The target was a thioesterase superfamily protein from Halieaceae.

Target sequence: MRNMRYQSFQCDLVRYPFTIKLSTRYGDCDVLAHINNVAFARLFEESRIRFNLALHKSDNLSHFERRDRLMLVATHIFYLAEMNYPSDVTIGVGVMRIGSSSYTLSCAMFNEQGDCVAVNQSTIANGENGKSSPMSDELRQAAGQFLMNLEGVEVQE

Starting minibinder sequence: SEKEKKWRAKAKNISLVLAHGLIDGDDFMILIAGAIKKFGLNDKKERKKFRKVAIEDLEKDKKKYPKSAKEIAKTIEKVKKLL

Here is the predicted structure of the unmutated complex.
Amino acid sequence: MRNMRYQSFQCDLVRYPFTIKLSTRYGDCDVLAHINNVAFARLFEESRIRFNLALHKSDNLSHFERRDRLMLVATHIFYLAEMNYPSDVTIGVGVMRIGSSSYTLSCAMFNEQGDCVAVNQSTIANGENGKSSPMSDELRQAAGQFLMNLEGVEVQE
Amino acid sequence: SEKEKKWRAKAKNISLVLAHGLIDGDDFMILIAGAIKKFGLNDKKERKKFRKVAIEDLEKDKKKYPKSAKEIAKTIEKVKKLL
């Protein structure tokens, strides 16, 4: 099965439990001042890293003996609108799916006008030495603190 | 109370995430246990109330989300065992 579509709820900033503001850089644009596709990936990566810091702080337990090993194993970016340099963006990050060995983050990028210009789905897997392993209950509970808000979302299954 | 408003909103959302097929019933049980801990529901009466509210949310979502109804029904039975 391929996840080649994004969900409409990903485009609504109020659904995101975590938000961050980032600035575009001169090196992010082409000669026409359009933000290039690589820059969208860079900005989403920064947002996921900052989200990961928040996720670990929300874990109320110190886990010196046990450490989940999380890796990005897949990411899909959907480009919805062009954006120009210079711009400040708001990026929402939230957990949209939890499985036994992985969880999926939803990210969305909003321009200064509040328009959603891109969305992202990123699968984070737990494992070592190239093999997946079940996530700890503590990690699942921490991810659950950052679930997307689905109130009012219509199901299109 | 503000604490109760917060955990009620959380319980409702975890039910919706299950109803949308984004977690299964076993993950639901782990997540409600985490919510109980996070909100400091240390009193047996508070935990029982949380679990009854969770069942109410699941019953509503079972009716509204027929594709998930079987998984939701199994999850309701799991929560009832904790009452």

Every structure and binding outcome below was computed, and none came from experiment.

## Design 1

The L22M/K67A variant was predicted to lose affinity relative to the starting binder. In a binder loop, M22 kept the backbone hydrogen bond to target I98 and packing on M96, but exchanged contact with R97 for F9 and L150. In helix 4, A67 lost the lysine's contact with target E157, and binder L31 also left target I98. Neither replacement could be blamed alone, and the starting binder remained the incumbent.

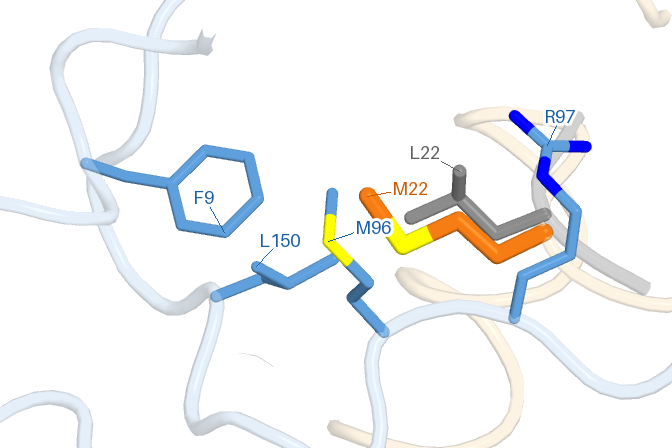
L22M with target F9, M96, R97 and L150; close-ups show the old side chain in gray, the new in orange and target residues in blue. Each close-up shows one of several predicted models, with close polar atoms joined by dashes; the description keeps to bonds found in a majority of the models.

## Design 2

For V17F/L22Y, the bottom line was improved predicted binding. In helix 1, F17 added target M96 and M148 to the valine's partners, L147 and L150. Y22 lay against target F9, R97 and L150 and preserved the backbone bond to I98. Larger aromatic side chains plausibly covered this mostly hydrophobic patch better, although their contributions were not separated. Binder K67 also formed a salt bridge with target E157. Both replacements entered the incumbent.

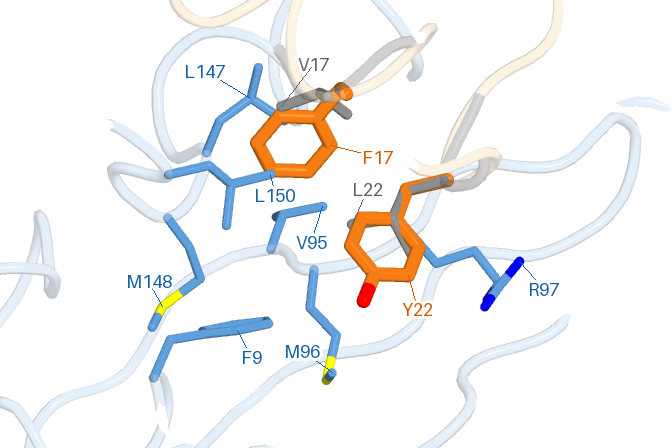
V17F/L22Y with target F9, V95, M96, R97, L147, M148 and L150.

## Design 3

If K10E/N13Y were made, binding would probably be severely compromised. In helix 1, K10 had hydrogen-bonded to the target backbone at G144, and N13 at M148 and L150. E10 only grazed the surface, while Y13 rested on target L147 and N149 and hydrogen-bonded to the latter. These new contacts apparently could not make up for the lost backbone bonds, and the pair was discarded.

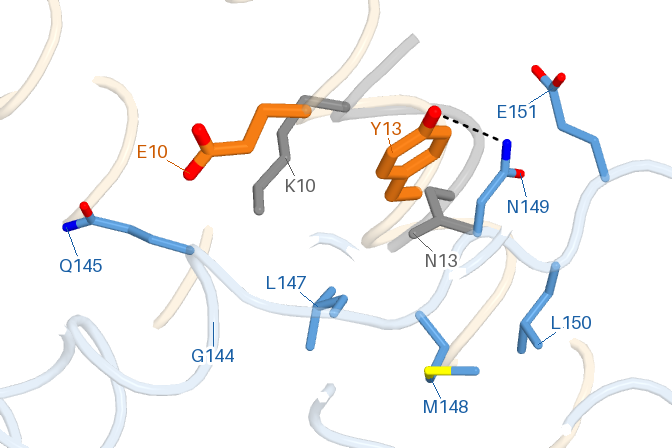
K10E/N13Y with target G144, Q145 and L147 through E151.

## Design 4

G34L/K67L was annotated as probably a much worse binder and was not retained. In helix 2, G34 had scarcely reached target Q141 and Q145, whereas L34 pressed on Q145. L67 gave up the salt bridge to target E157. Binder K10, K12 and I30 also lost contacts with target G144, E151 and D137, respectively. The added bulk at 34 may have displaced the binder, but it was not tested alone.

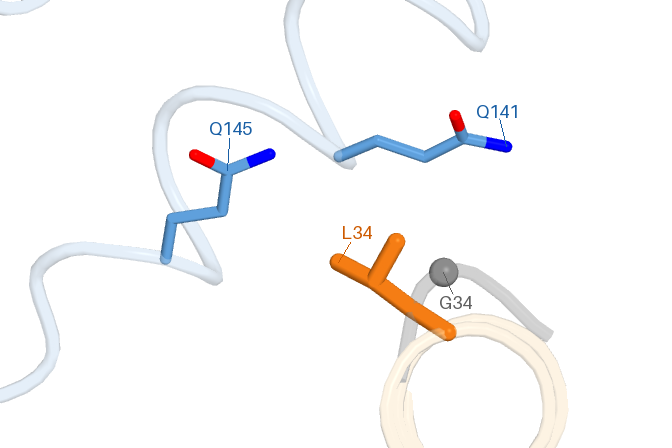
G34L with target Q141 and Q145.

## Design 5

The A33F variant was expected to keep its affinity. Like the alanine, F33 in helix 2 only brushed target Q141, so the large ring added no useful surface. The incumbent kept A33.

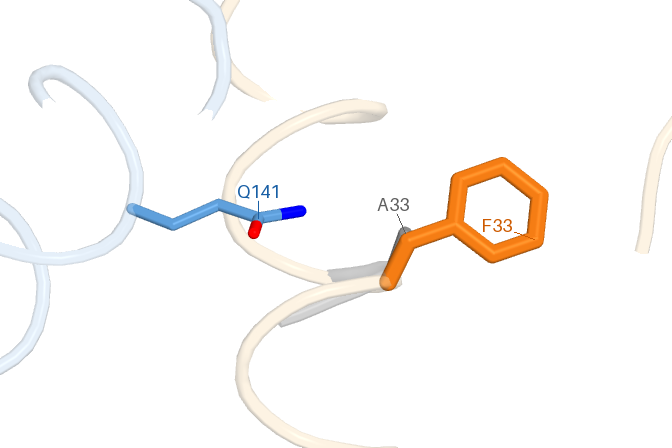
A33F with target Q141.

## Design 6

The computed result for D27E was improved binding. In helix 2, D27 had formed a salt bridge with target R140. E27 retained it, added packing on I98 and G99, and hydrogen-bonded to the backbone of S100. The extra methylene presumably let one carboxylate serve both polar partners. The gain came despite loss of the salt bridge between binder K67 and target E157, and D27E joined the incumbent.

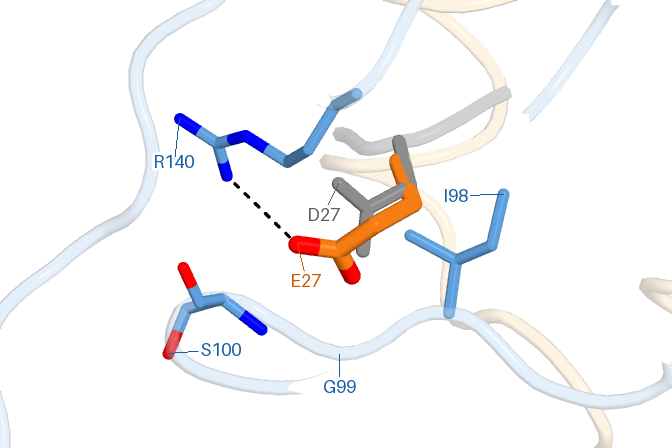
D27E with target I98, G99, S100 and R140.

## Design 7

With Y22R, binding would probably be untouched. The incumbent's Y22 lay against target F9, M96, R97 and L150. R22 kept F9, M96 and the backbone bond to I98, and added hydrogen bonds to Q7 and the M96 backbone. This exchange of packing for polar contacts brought no clear advantage, so Y22 stayed.

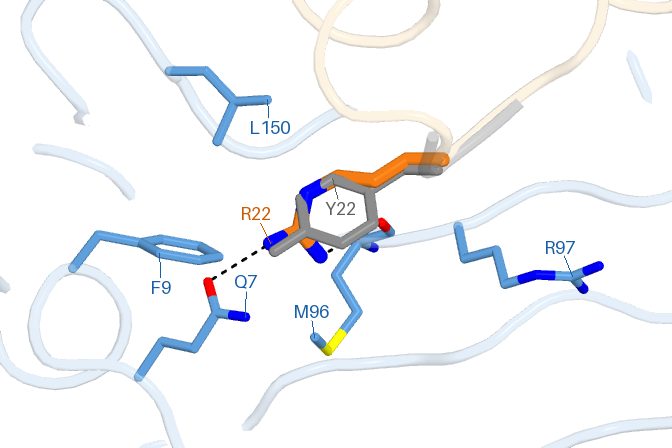
Y22R with target Q7, F9, M96, R97 and L150.

## Design 8

K10M was classed as a probably neutral change and was not adopted. M10 could not reproduce the lysine's hydrogen bond to the backbone of target G144 and made only glancing contact. That bond therefore seemed dispensable, pointing to N13Y, or to the negative charge of E10, as the problem in design 3.

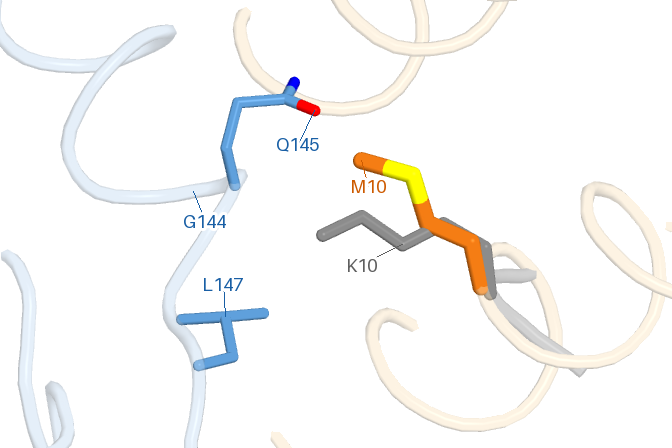
K10M with target G144, Q145 and L147.

## Design 9

The E27Y variant lost affinity in the prediction. Y27 packed on target I98 and R140 and hydrogen-bonded to the backbone of R140 and G144, but the salt bridge and the S100 bond disappeared. Binder I23 also left target I98, and binder I30 left D137 and R140. An uncharged, bulky ring appeared to suit this site poorly, and E27 was kept.

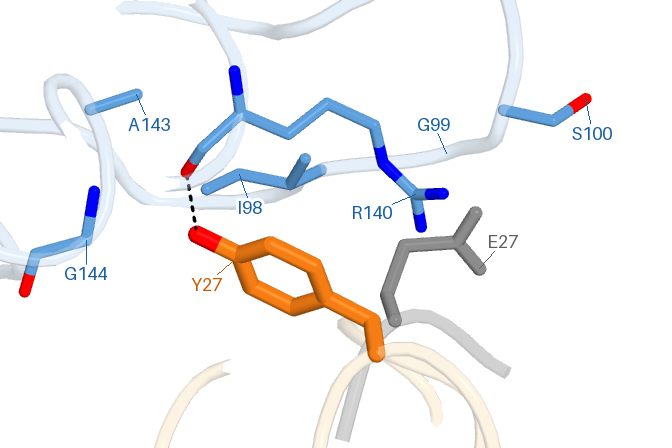
E27Y with target I98, G99, S100, R140, A143 and G144.

## Design 10

For A33S, the modelled outcome was unaffected binding. S33 remained at the fringe of target Q141, and its hydroxyl gained no hydrogen bond there. As with phenylalanine, the position seemed too peripheral to matter, and the incumbent stood.

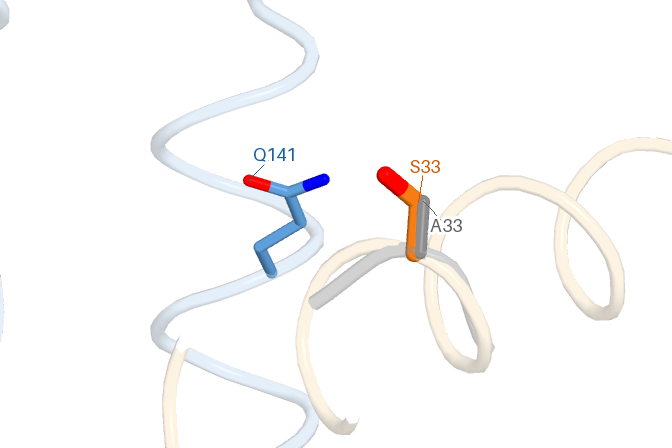
A33S with target Q141.

## Design 11

Were K64Y introduced, binding would probably stay as it was. In the incumbent, K64 of helix 3 formed a salt bridge with target E154, whereas Y64 found no stable partner. The bridge apparently contributed little, and the replacement was not carried forward.

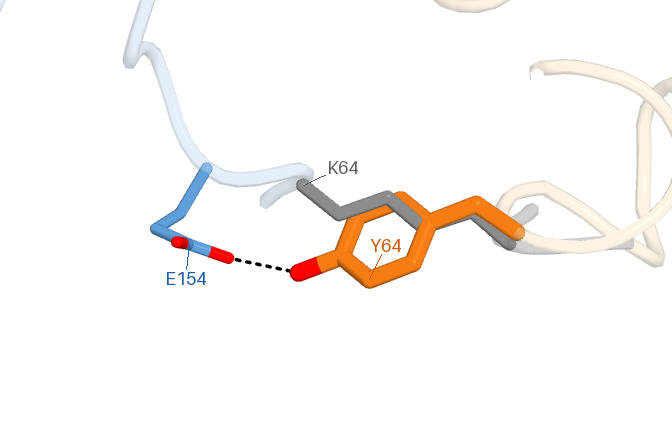
K64Y with target E154.

## Design 12

K64L was likewise judged probably neutral. The aliphatic L64 lost the bridge to target E154 and made no lasting contact in its place. Ion pairs near a chain end are often weakened by water and mobility, which could explain the tolerance. K64 remained.

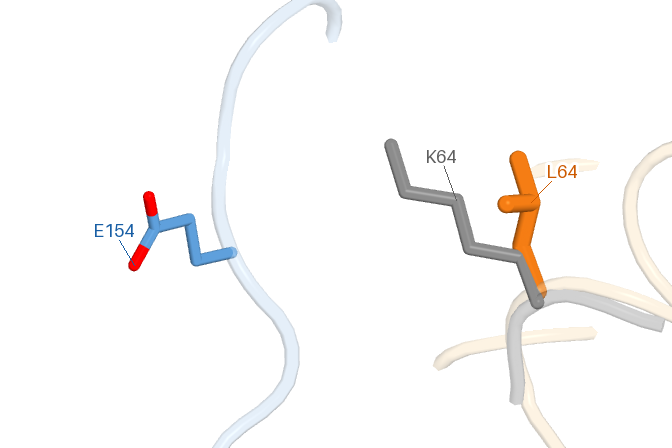
K64L with target E154.

## Design 13

The K10N/Y65L variant was predicted to retain its affinity. N10 lost the bond to target G144. In the loop after helix 3, L65 extended the tyrosine's contact with target V155 to Q156 and E157. Binder A19 also settled on V155, while binder K64 released target E154. These rearrangements gave no net benefit, and neither replacement was kept.

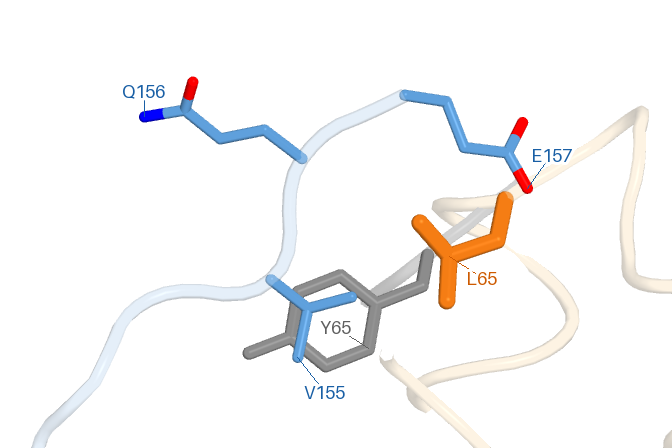
Y65L with target V155, Q156 and E157, with the old binder laid onto the new pose.

## Design 14

For L16M/L31W, the prediction was far poorer binding. In helix 1, M16 lay on target L150 as the leucine had. In helix 2, W31 kept target I98 and G144 and added L147 and a hydrogen bond to the R140 backbone. However, binder E27 lost target G99 and S100, and binder I30 lost D137. Crowding by the indole was a plausible cause, though L31W was not isolated. The incumbent was unchanged.

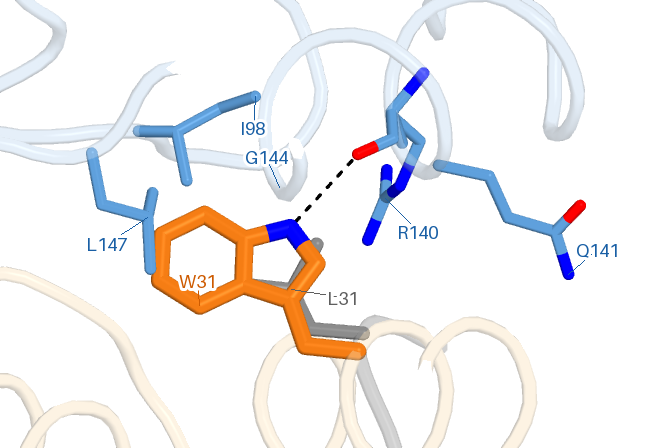
L31W with target I98, R140, Q141, G144 and L147.

## Design 15

If K64E were made, binding would probably be unaltered. E64 had no persistent target contact, and even charge reversal at the former partner of target E154 carried no evident penalty. The lysine was retained.

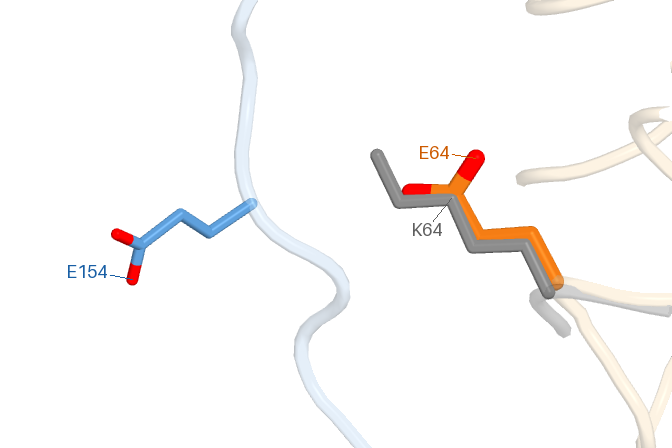
K64E with target E154.

## Design 16

Y22Q was rated a probably neutral change and was set aside. Q22 lost all the tyrosine's packing, keeping only the backbone bond to target I98, and binder G21 lost its bond to target R97. The contacts did not explain why this cost so little. The tolerance did suggest that F17 had supplied much of the gain in design 2.

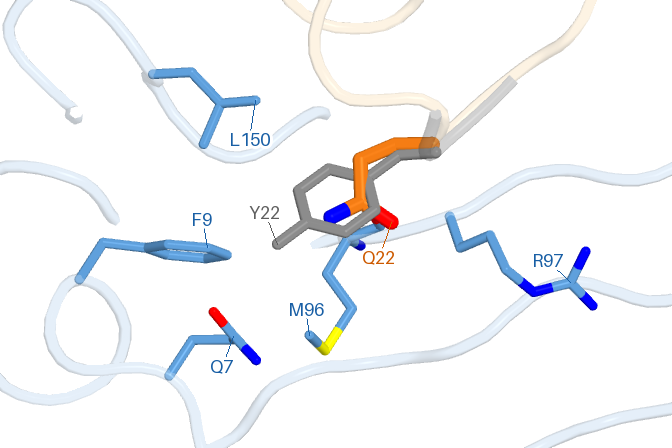
Y22Q with target Q7, F9, M96, R97 and L150.

## Design 17

The N13F variant was computed to lose affinity. F13 rested on target N149 and E151 but could not replace the asparagine's hydrogen bonds to the backbone of M148 and L150. Binder L16 also shifted from target L150 to E151. Together with design 3, this suggested that the exposed target backbone needed a compact polar partner, and N13 stayed.

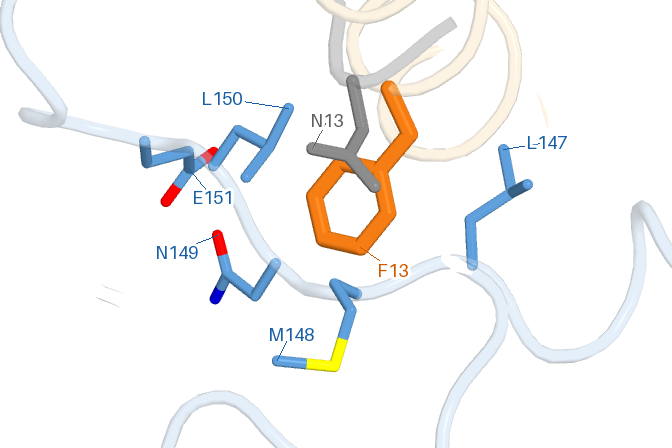
N13F with target L147 through E151.

## Design 18

For A19T/K64F, predicted binding was unaffected. In helix 1, T19 packed on target V155, which the alanine had only skimmed, while F64 lost the bridge to target E154 without finding another contact. Both changes lay along the target's C-terminal tail, and neither was adopted.

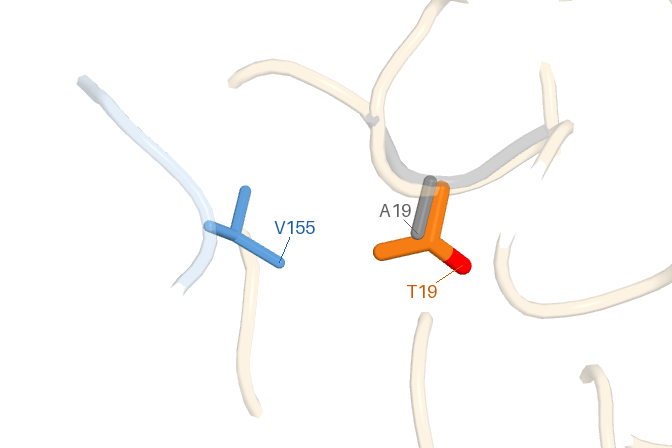
A19T with target V155.

## Final design

The best design was V17F/L22Y/D27E, from design 6. It had a confidently modelled interface and was predicted to bind better than the starting binder.

Final sequence: SEKEKKWRAKAKNISLFLAHGYIDGDEFMILIAGAIKKFGLNDKKERKKFRKVAIEDLEKDKKKYPKSAKEIAKTIEKVKKLL

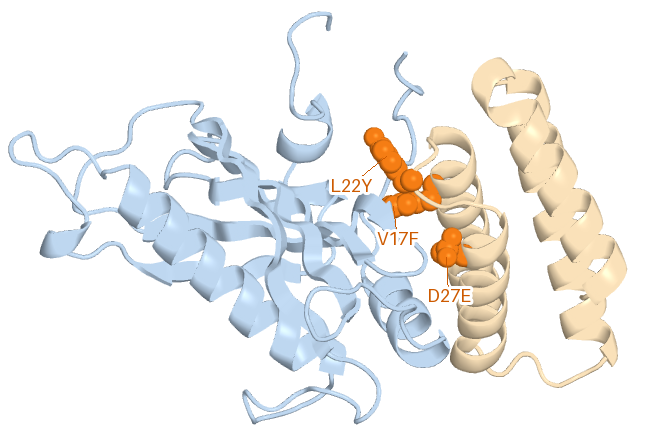
The final complex, with the target in pale blue, the binder in pale orange and side chains that differ from the start as orange spheres.

The predictions favored an aromatic residue at binder position 17, against target M96, L147, M148 and L150, and asparagine at 13 to pair with the target backbone. At 27 they favored glutamate, long enough to reach the target S100 backbone while bridging to R140. Position 22 kept its backbone bond to target I98 in every variant and accepted tyrosine, arginine or glutamine. Binder H20, I23, I30 and L31 supplied further packing, although the first three were never varied.

The predictions argued against aromatic rings at 13 or 27 and, less certainly because those replacements came in pairs, against added bulk at 31 or 34. Both designs that replaced K67 also fared worse, but neither isolated it. Positions 33 and 64 tolerated every replacement tried, and 10 accepted neutral residues, so these offered little expected gain.